The target is the transcription antitermination protein NusB from Hyphomonas neptunium: MTQEMPFDVTRARRAGARLAAVQALYEMEQTEKSARATIREFMEDRLGLGPDGTPVEDADPDLFKSIVNSVVEHQAKIDTAILARLAEGWKLTRLDATMRALLRAGAAEFIAHQELSDAIILSEYVSLAHDFFDEGDAKFANAVLQNMGRDLRA

The starting design is a 68-residue minibinder: GINAFIRFVLRALRRSKLSEEKKKKARRYLEKIKKIAKSSDGDSKFGKSYLIRKLFDLLYYIIKENKR

Computed backbone of the complex, before any changes:
């Protein structure tokens, strides 16, 4: 069991970091920007404004950087793990780009944050998947993440 | 690409629990993004980064409001 603080603020900032990491990974793939440049830009401007002018989610900067850097550091291992959970003959490019970014972020966290239980990481990324996708796609993400947690932490 | 992500965000907005007033504001915001995406400015590296960030800002807004 985790010994996390009772503050919703800390958990909200970690959720924001995961969300920001998915965004950064998506942006890196679409624009071919480096992780270093992308992280720097996010650190300088972590808050955008919604349609009503209110600030969007705050993010834990250390967790955000850790996830993005870990994807780059372990890129081959992560992509191999994702590919292993796809149907035979599938390529990573067949996945929706946002789904690919989410799965990469989750895999990176499984690798980089051994202090967190599989259940915690899975729960957080499945929650994000439900925020981004319909039920069917979120169930797919759940199945892939669950298996990757086992594979990457074996 | 960007057009696929715009459609993705629109679907999220339609499924959202946002009030009709907030949905109207979000649609206007999305229409501004779509206009930029159709322009030559939207095809540049900086334009893509700008569009992606604005689309994620909108998505974050939708997610946040759904949890209220």
């Amino acid at each position: 069991m985790t010994q996390e603080m009772p503050f919703d603020v800390t958990r909200a900032r970690r959720a924001g970091a995961r969300l920001a990491a998915v965004q950064a990974l998506y942006e890196m793939e679409q624009t071919e920007k480096s992780a270093r440049a992308t992280i720097r830009e996010f650190m300088e401007d972590r808050l955008g404004l919604g349609p009503d002018g209110t600030p969007v989610e705050d993010a834990d900067p250390d967790l955000f950087k850790s996830i993005v850097n870990s994807v780059v550091e372990h890129q081959a291992k992560i992509d191999t793990a994702i590919l292993a959970r796809l149907a035979e003959g599938w390529k990573l490019t067949r996945l929706d780009a946002t789904m690919r970014a989410l799965l990469r972020a989750g895999a990176a966290e499984f690798i980089a944050h051994q202090e967190l239980s599989d259940a915690i990481i899975l729960s957080e990324y499945v929650s994000l998947a439900h925020d981004f996708f319909d039920e069917g796609d979120a169930k797919f993400a759940n199945a892939v993440l669950q298996n990757m947690g086992r594979d990457l932490r074996a | 690409g960007i057009n696929a992500f715009i459609r993705f965000v629109l679907r999220a907005l339609r499924r959202s629990k946002l009030s009709e007033e907030k949905k109207k504001k979000a649609r206007r915001y999305l229409e501004k993004i779509k206009k930029i995406a159709k322009s030559s400015d939207g095809d540049s590296k900086f334009g893509k980064s700008y569009l992606i960030r604005k689309l994620f800002d909108l998505l974050y807004y939708i997610i946040k409001e759904n949890k209220r």

The site on NusB combines helical residues, including Leu19, Gln23, Tyr26, Glu27 and Phe132, with an acidic loop running from Asp45 to Glu57. The binder meets it mainly through its third helix. All structures and binding effects here come from computation, not measurement. Each step changes the reference, the best design so far.

What do Lys32Arg and Arg53Tyr do to the starting design? Binder Lys32 has no steady contact, while Arg53 forms salt bridges with target Glu27 and Glu41. The result is a large predicted loss. No reliable complex emerges, perhaps because tyrosine cannot replace those charge pairs.

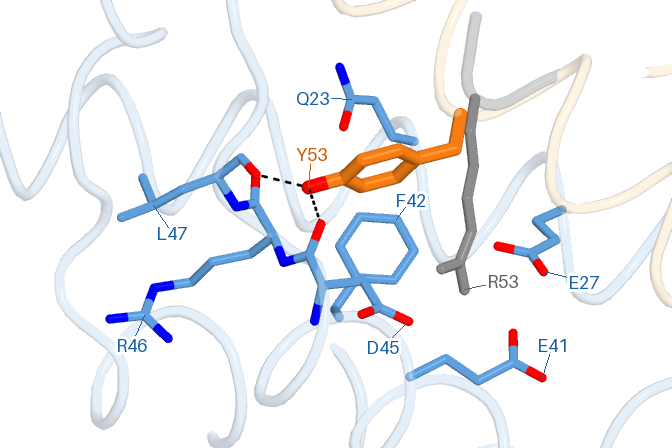
Arg53Tyr near target Glu27, Glu41 and Phe42, with the old side chain gray, the new one orange and target residues blue. Only one of the repeated predictions is pictured each time, with dashes for its possible hydrogen bonds; only those that persist from model to model count as bonds in the text.

How do Phe5Tyr and Leu58Gln fare? Binder Phe5 rests on target Tyr26, and Leu58 on target Pro51. The pair is predicted to be strongly deleterious. The binder's placement becomes uncertain, possibly because both changes add polarity to nonpolar contacts.

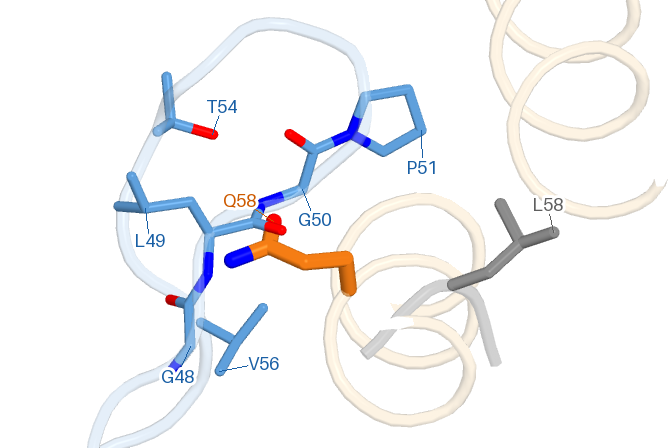
Leu58Gln near target Gly50 and Pro51, with the variant laid onto the reference pose.

What happens with Leu59His and Tyr61Phe? Binder Leu59 touches target Phe132, and Tyr61 lies along target Gly50, Pro51 and Asp52. A large loss is predicted. With no dependable pose, the more polar histidine and the missing hydroxyl are both suspects.

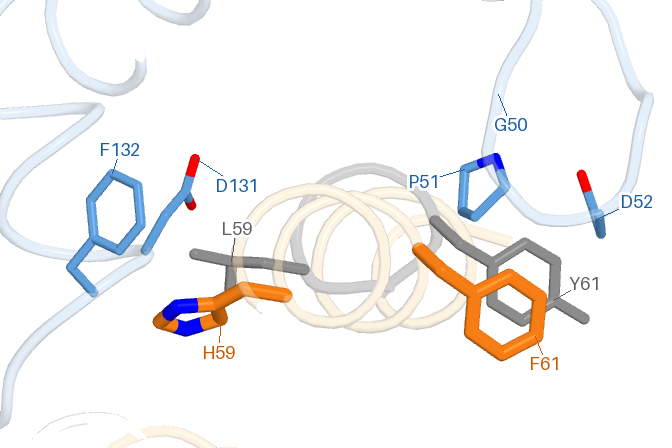
Tyr61Phe and Leu59His with target Pro51, Asp52 and Phe132.

What about Ile52Gly with Lys67His? Binder Ile52 packs against target Tyr26, Glu27 and Gln30, and Lys67 pairs with target Asp131. This step is predicted to be highly deleterious. The model cannot settle on a complex, plausibly because glycine removes packing and loosens the helix while histidine is mostly uncharged.

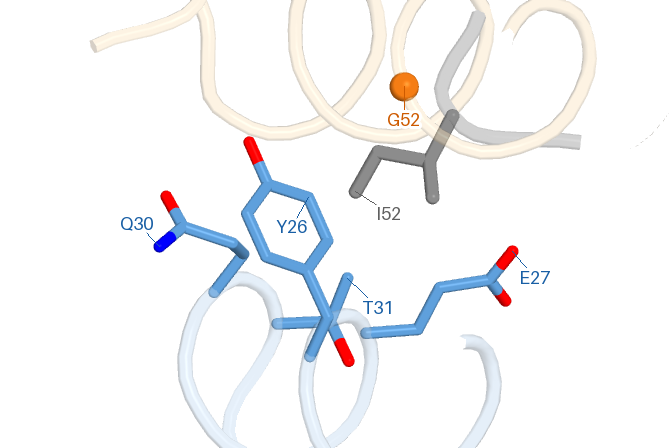
Ile52Gly near target Tyr26, Glu27 and Gln30.

How does Arg53Tyr combine with Tyr61Phe? Binder Arg53 pairs with target Glu27 and Glu41, and Tyr61 covers the target loop around Pro51. The predicted loss is large, and the pose is unresolved. Neither change has been tested alone, so the cost cannot be divided.

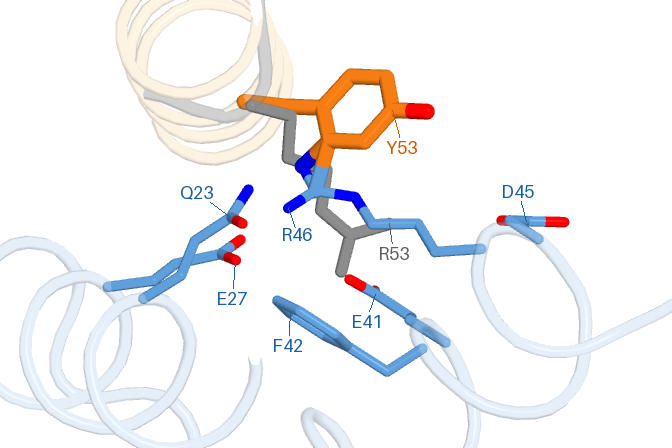
Arg53Tyr beside target Glu27, Glu41 and Phe42.

What follows from Lys45Val and Tyr60Lys? Binder Lys45 touches target Lys33, while Tyr60 contacts target Leu19 and Val56 and hydrogen-bonds to Gln23. They bring a large predicted gain and become part of the reference. Lys60 keeps those contacts and adds a salt bridge to target Glu57, and binder Tyr61 gains a hydrogen bond to target Asp52. Val45 still touches target Lys33, now without a like charge, so both changes may improve the charge match.

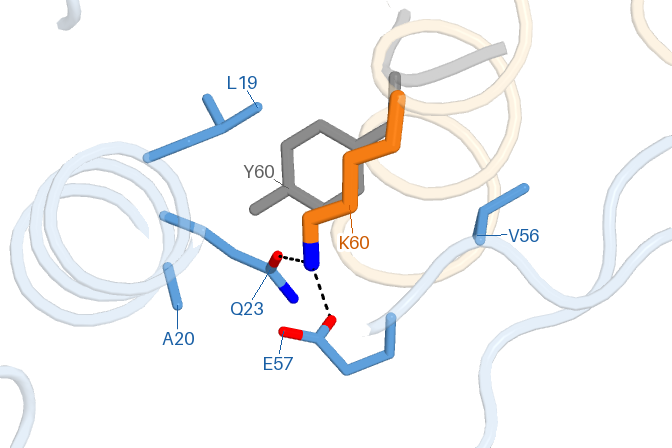
Tyr60Lys among target Leu19, Gln23, Val56 and Glu57.

What is the effect of Phe8Leu and Lys60Tyr? Binder Phe8 leans on target Phe132, and Lys60 holds the bridge to target Glu57. The outcome is a large predicted loss. Leu8 reaches target Thr98, Phe132 and Phe133, but the bridge disappears, as does binder Tyr61's bond to target Asp52. This suggests that Lys60 matters, though Leu8 may share responsibility.

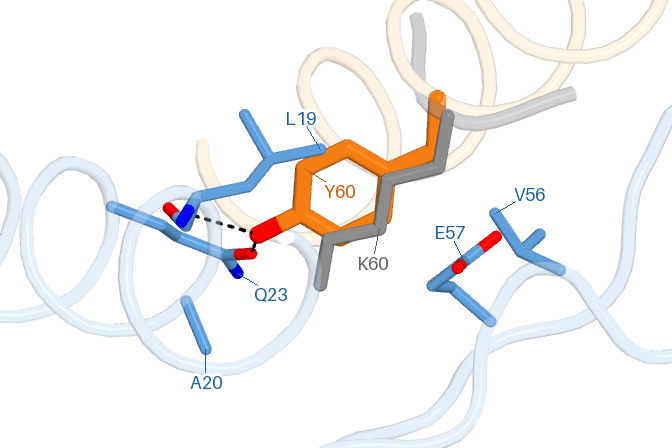
Lys60Tyr among target Leu19, Gln23, Val56 and Glu57.

Where do Leu59Asn and Tyr61Lys lead? Binder Leu59 meets target Phe132, while Tyr61 spreads over the target loop and bonds to Asp52. The combination is predicted to be severely deleterious. No convincing arrangement is found; a positive charge may be a poor substitute for the ring's broad surface, and asparagine a poor partner for phenylalanine.

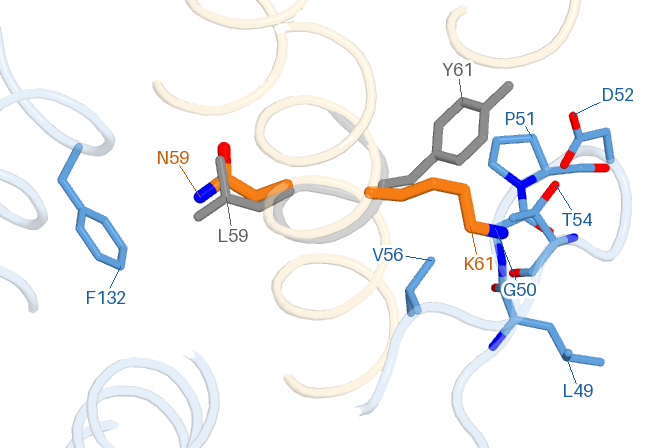
Tyr61Lys and Leu59Asn near target Pro51, Asp52 and Phe132, with the variant laid onto the reference pose.

How does the binder respond to Ile2Val and Ser49Phe? Its Ile2 grazes target Tyr26, and its Ser49 hydrogen-bonds to target Glu27 and Lys33. A large predicted loss follows. The docking is uncertain, perhaps because a bulky ring crowds this polar spot and cannot make those bonds.

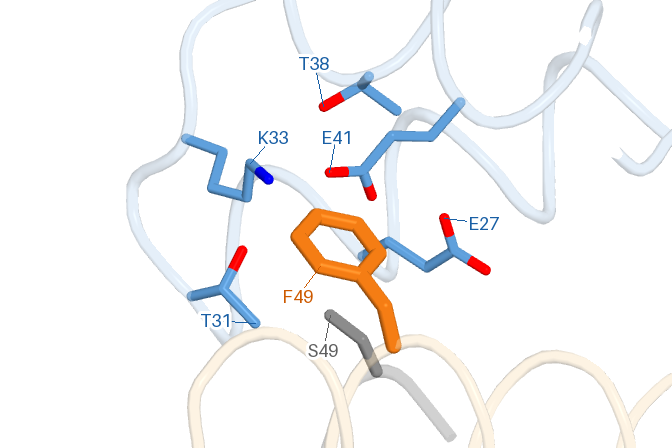
Ser49Phe near target Glu27, Thr31 and Lys33.

What comes of Gly1Ser and Ile63Phe? Binder Gly1 brushes target Tyr26 and Gln30, and Ile63 touches target Asp131. The step is predicted to be beneficial, and both changes are kept. Ser1 remains marginal, whereas Phe63 also reaches target Leu19 and Phe132. Fuller hydrophobic packing likely helps, even as binder Arg53 loses its bridge to target Glu27.

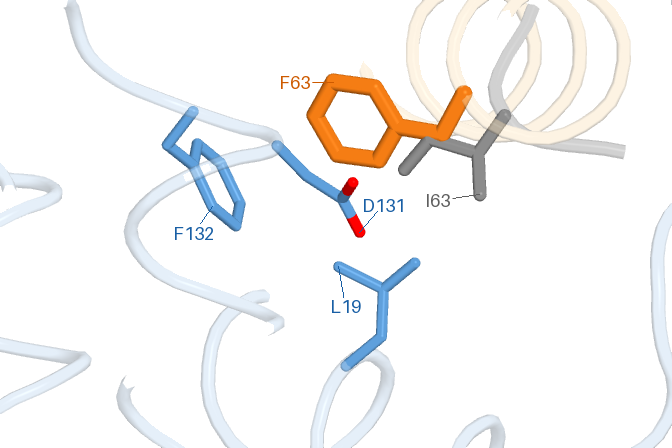
Ile63Phe with target Leu19, Asp131 and Phe132.

What do Phe46Glu and Arg53Tyr do here? Binder Phe46 has no lasting contact, and Arg53 now pairs with target Asp45. There is a predicted gain, and the reference takes on both changes. Glu46 stays clear of the target, while Tyr53 packs against target Glu41 and Phe42 and hydrogen-bonds to the latter's backbone. The contrast with earlier Arg53Tyr steps may reflect the different accompanying change, or an arginine that has already left its original partners.

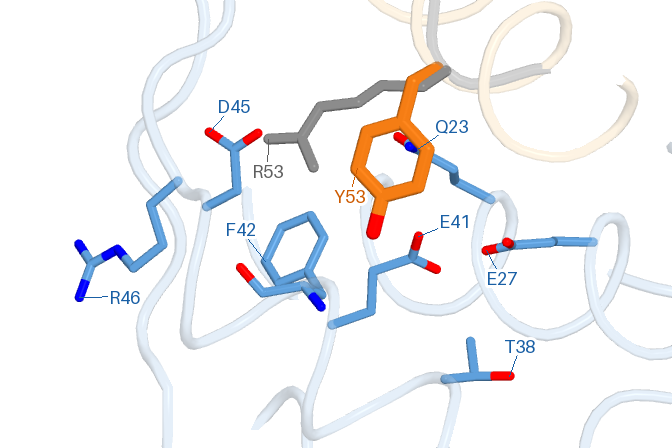
Arg53Tyr near target Glu41, Phe42 and Asp45.

How do Tyr29Phe and Lys64Gln compare with the reference? Binder Tyr29 rests on target Pro51, and Lys64 hydrogen-bonds to the backbone of target Pro55. They give a predicted loss. Neither replacement keeps a steady contact, which probably loosens the hold on the loop.

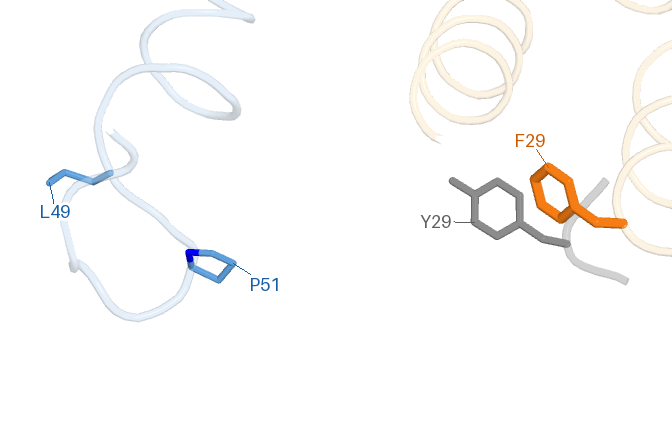
Tyr29Phe near target Leu49 and Pro51.

What happens under Lys60Met and Lys64Glu? Binder Lys60 bonds to target Gln23 and Glu57, and Lys64 to the target's Pro55 backbone. The predicted loss is large. No trustworthy pose remains, plausibly because two positive charges vanish and a negative one appears beside an acidic loop.

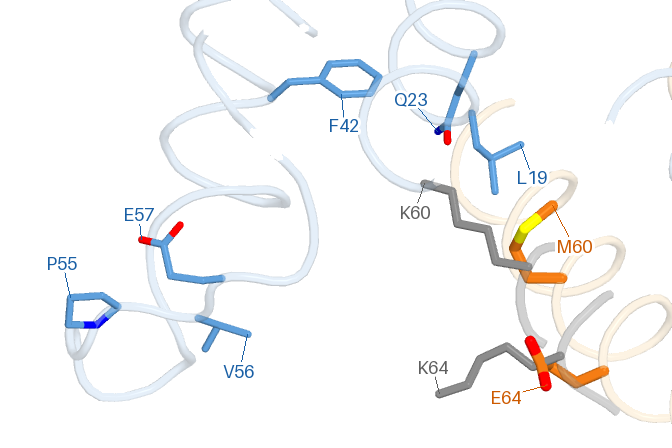
Lys60Met and Lys64Glu near target Gln23, Pro55 and Glu57.

And Asp57Ser with Lys60Arg? Binder Asp57 touches target Gly48 and Val56 and sits near the like-charged Glu57, which binder Lys60 bridges. The pair is predicted to be deleterious. Ser57 bonds to the backbone of target Leu49, but Arg60 misses the salt bridge, and binder Tyr53 loses hold of target Glu41 and Phe42. Side-chain shape may therefore matter alongside charge at position 60.

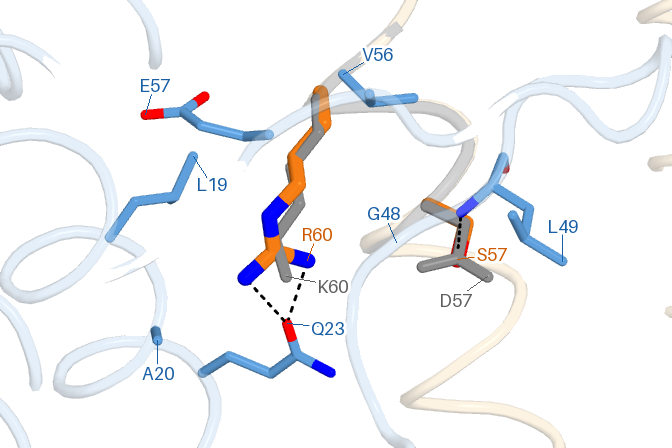
Lys60Arg and Asp57Ser near target Gln23, Leu49 and Glu57.

What results from Arg15Tyr and Phe63Gln? Binder Arg15 only skims target Asp134, while Phe63 contacts target Leu19, Asp131 and Phe132. A large loss is predicted. Tyr15 makes no steady contact, and Gln63 hydrogen-bonds to target Asp131 but leaves Leu19 and Phe132. Binder Lys67 also loses its bridge to target Asp131. The new bond seems poor compensation for the lost packing and charge pair.

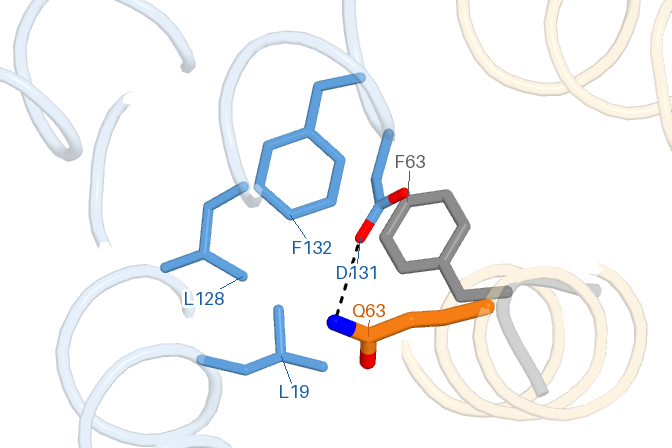
Phe63Gln among target Leu19, Asp131 and Phe132.

How do Arg15Leu and Phe63Met perform? They replace the same light contact with target Asp134 and the same ring against target Leu19, Asp131 and Phe132. This is a predicted loss, milder than the preceding one. Leu15 stays off the target, and Met63 retains Leu19 and Asp131 but misses Phe132. Methionine probably preserves part of the ring's packing, though both steps also remove binder Arg15.

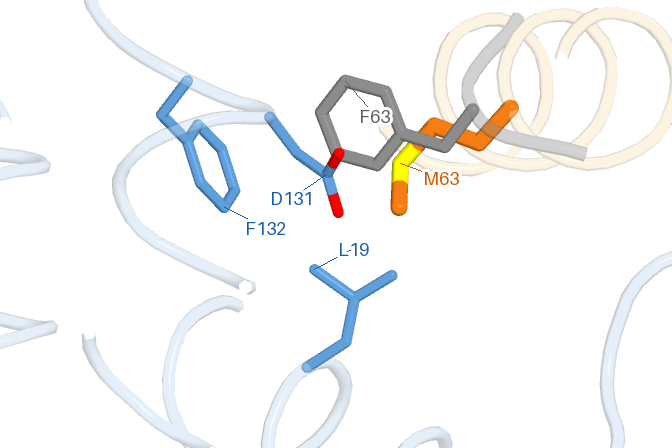
Phe63Met among target Leu19, Asp131 and Phe132.

The best design carries Gly1Ser, Lys45Val, Phe46Glu, Arg53Tyr, Tyr60Lys and Ile63Phe, with a confidently modelled interface and a large predicted gain over the start: SINAFIRFVLRALRRSKLSEEKKKKARRYLEKIKKIAKSSDGDSVEGKSYLIYKLFDLLKYIFKENKR

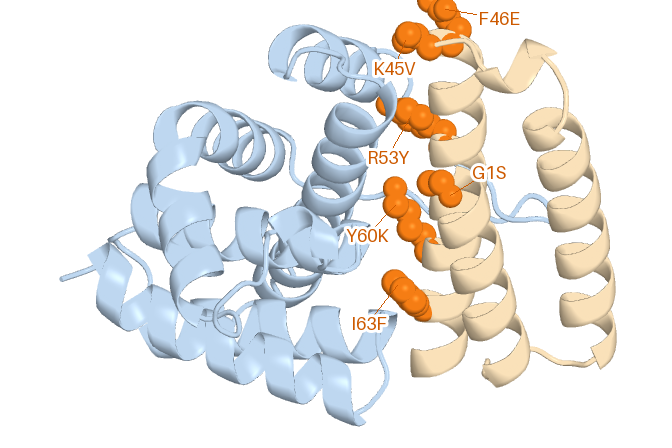
The final complex, with the target pale blue, the binder pale orange and side chains that differ from the start as orange spheres.

Because every change came with a partner, individual preferences are inferences. The predictions favor nonpolar packing on the target's helices: binder Phe5, Ile52 and Phe56 against target Tyr26, and binder Phe8, Phe56 and Phe63 against target Phe132. Along the target's acidic loop, they favor binder Tyr29, Leu58 and Tyr61 around Pro51, with lysines at binder positions 60 and 64 reaching target Glu57 and the Pro55 backbone. Binder Lys67 pairs with target Asp131, small polar Ser49 bonds to target Glu27, and uncharged Val45 meets target Lys33. Tyrosine at binder position 53 suits target Phe42, but is favored only in the later design, alongside Glu46.

The predictions argue against replacing the binder's lysines at 60 and 64, putting polar residues at 58, 59 or 63, stripping the side chain from 52, adding bulk at 49, or giving up the tyrosine at 61.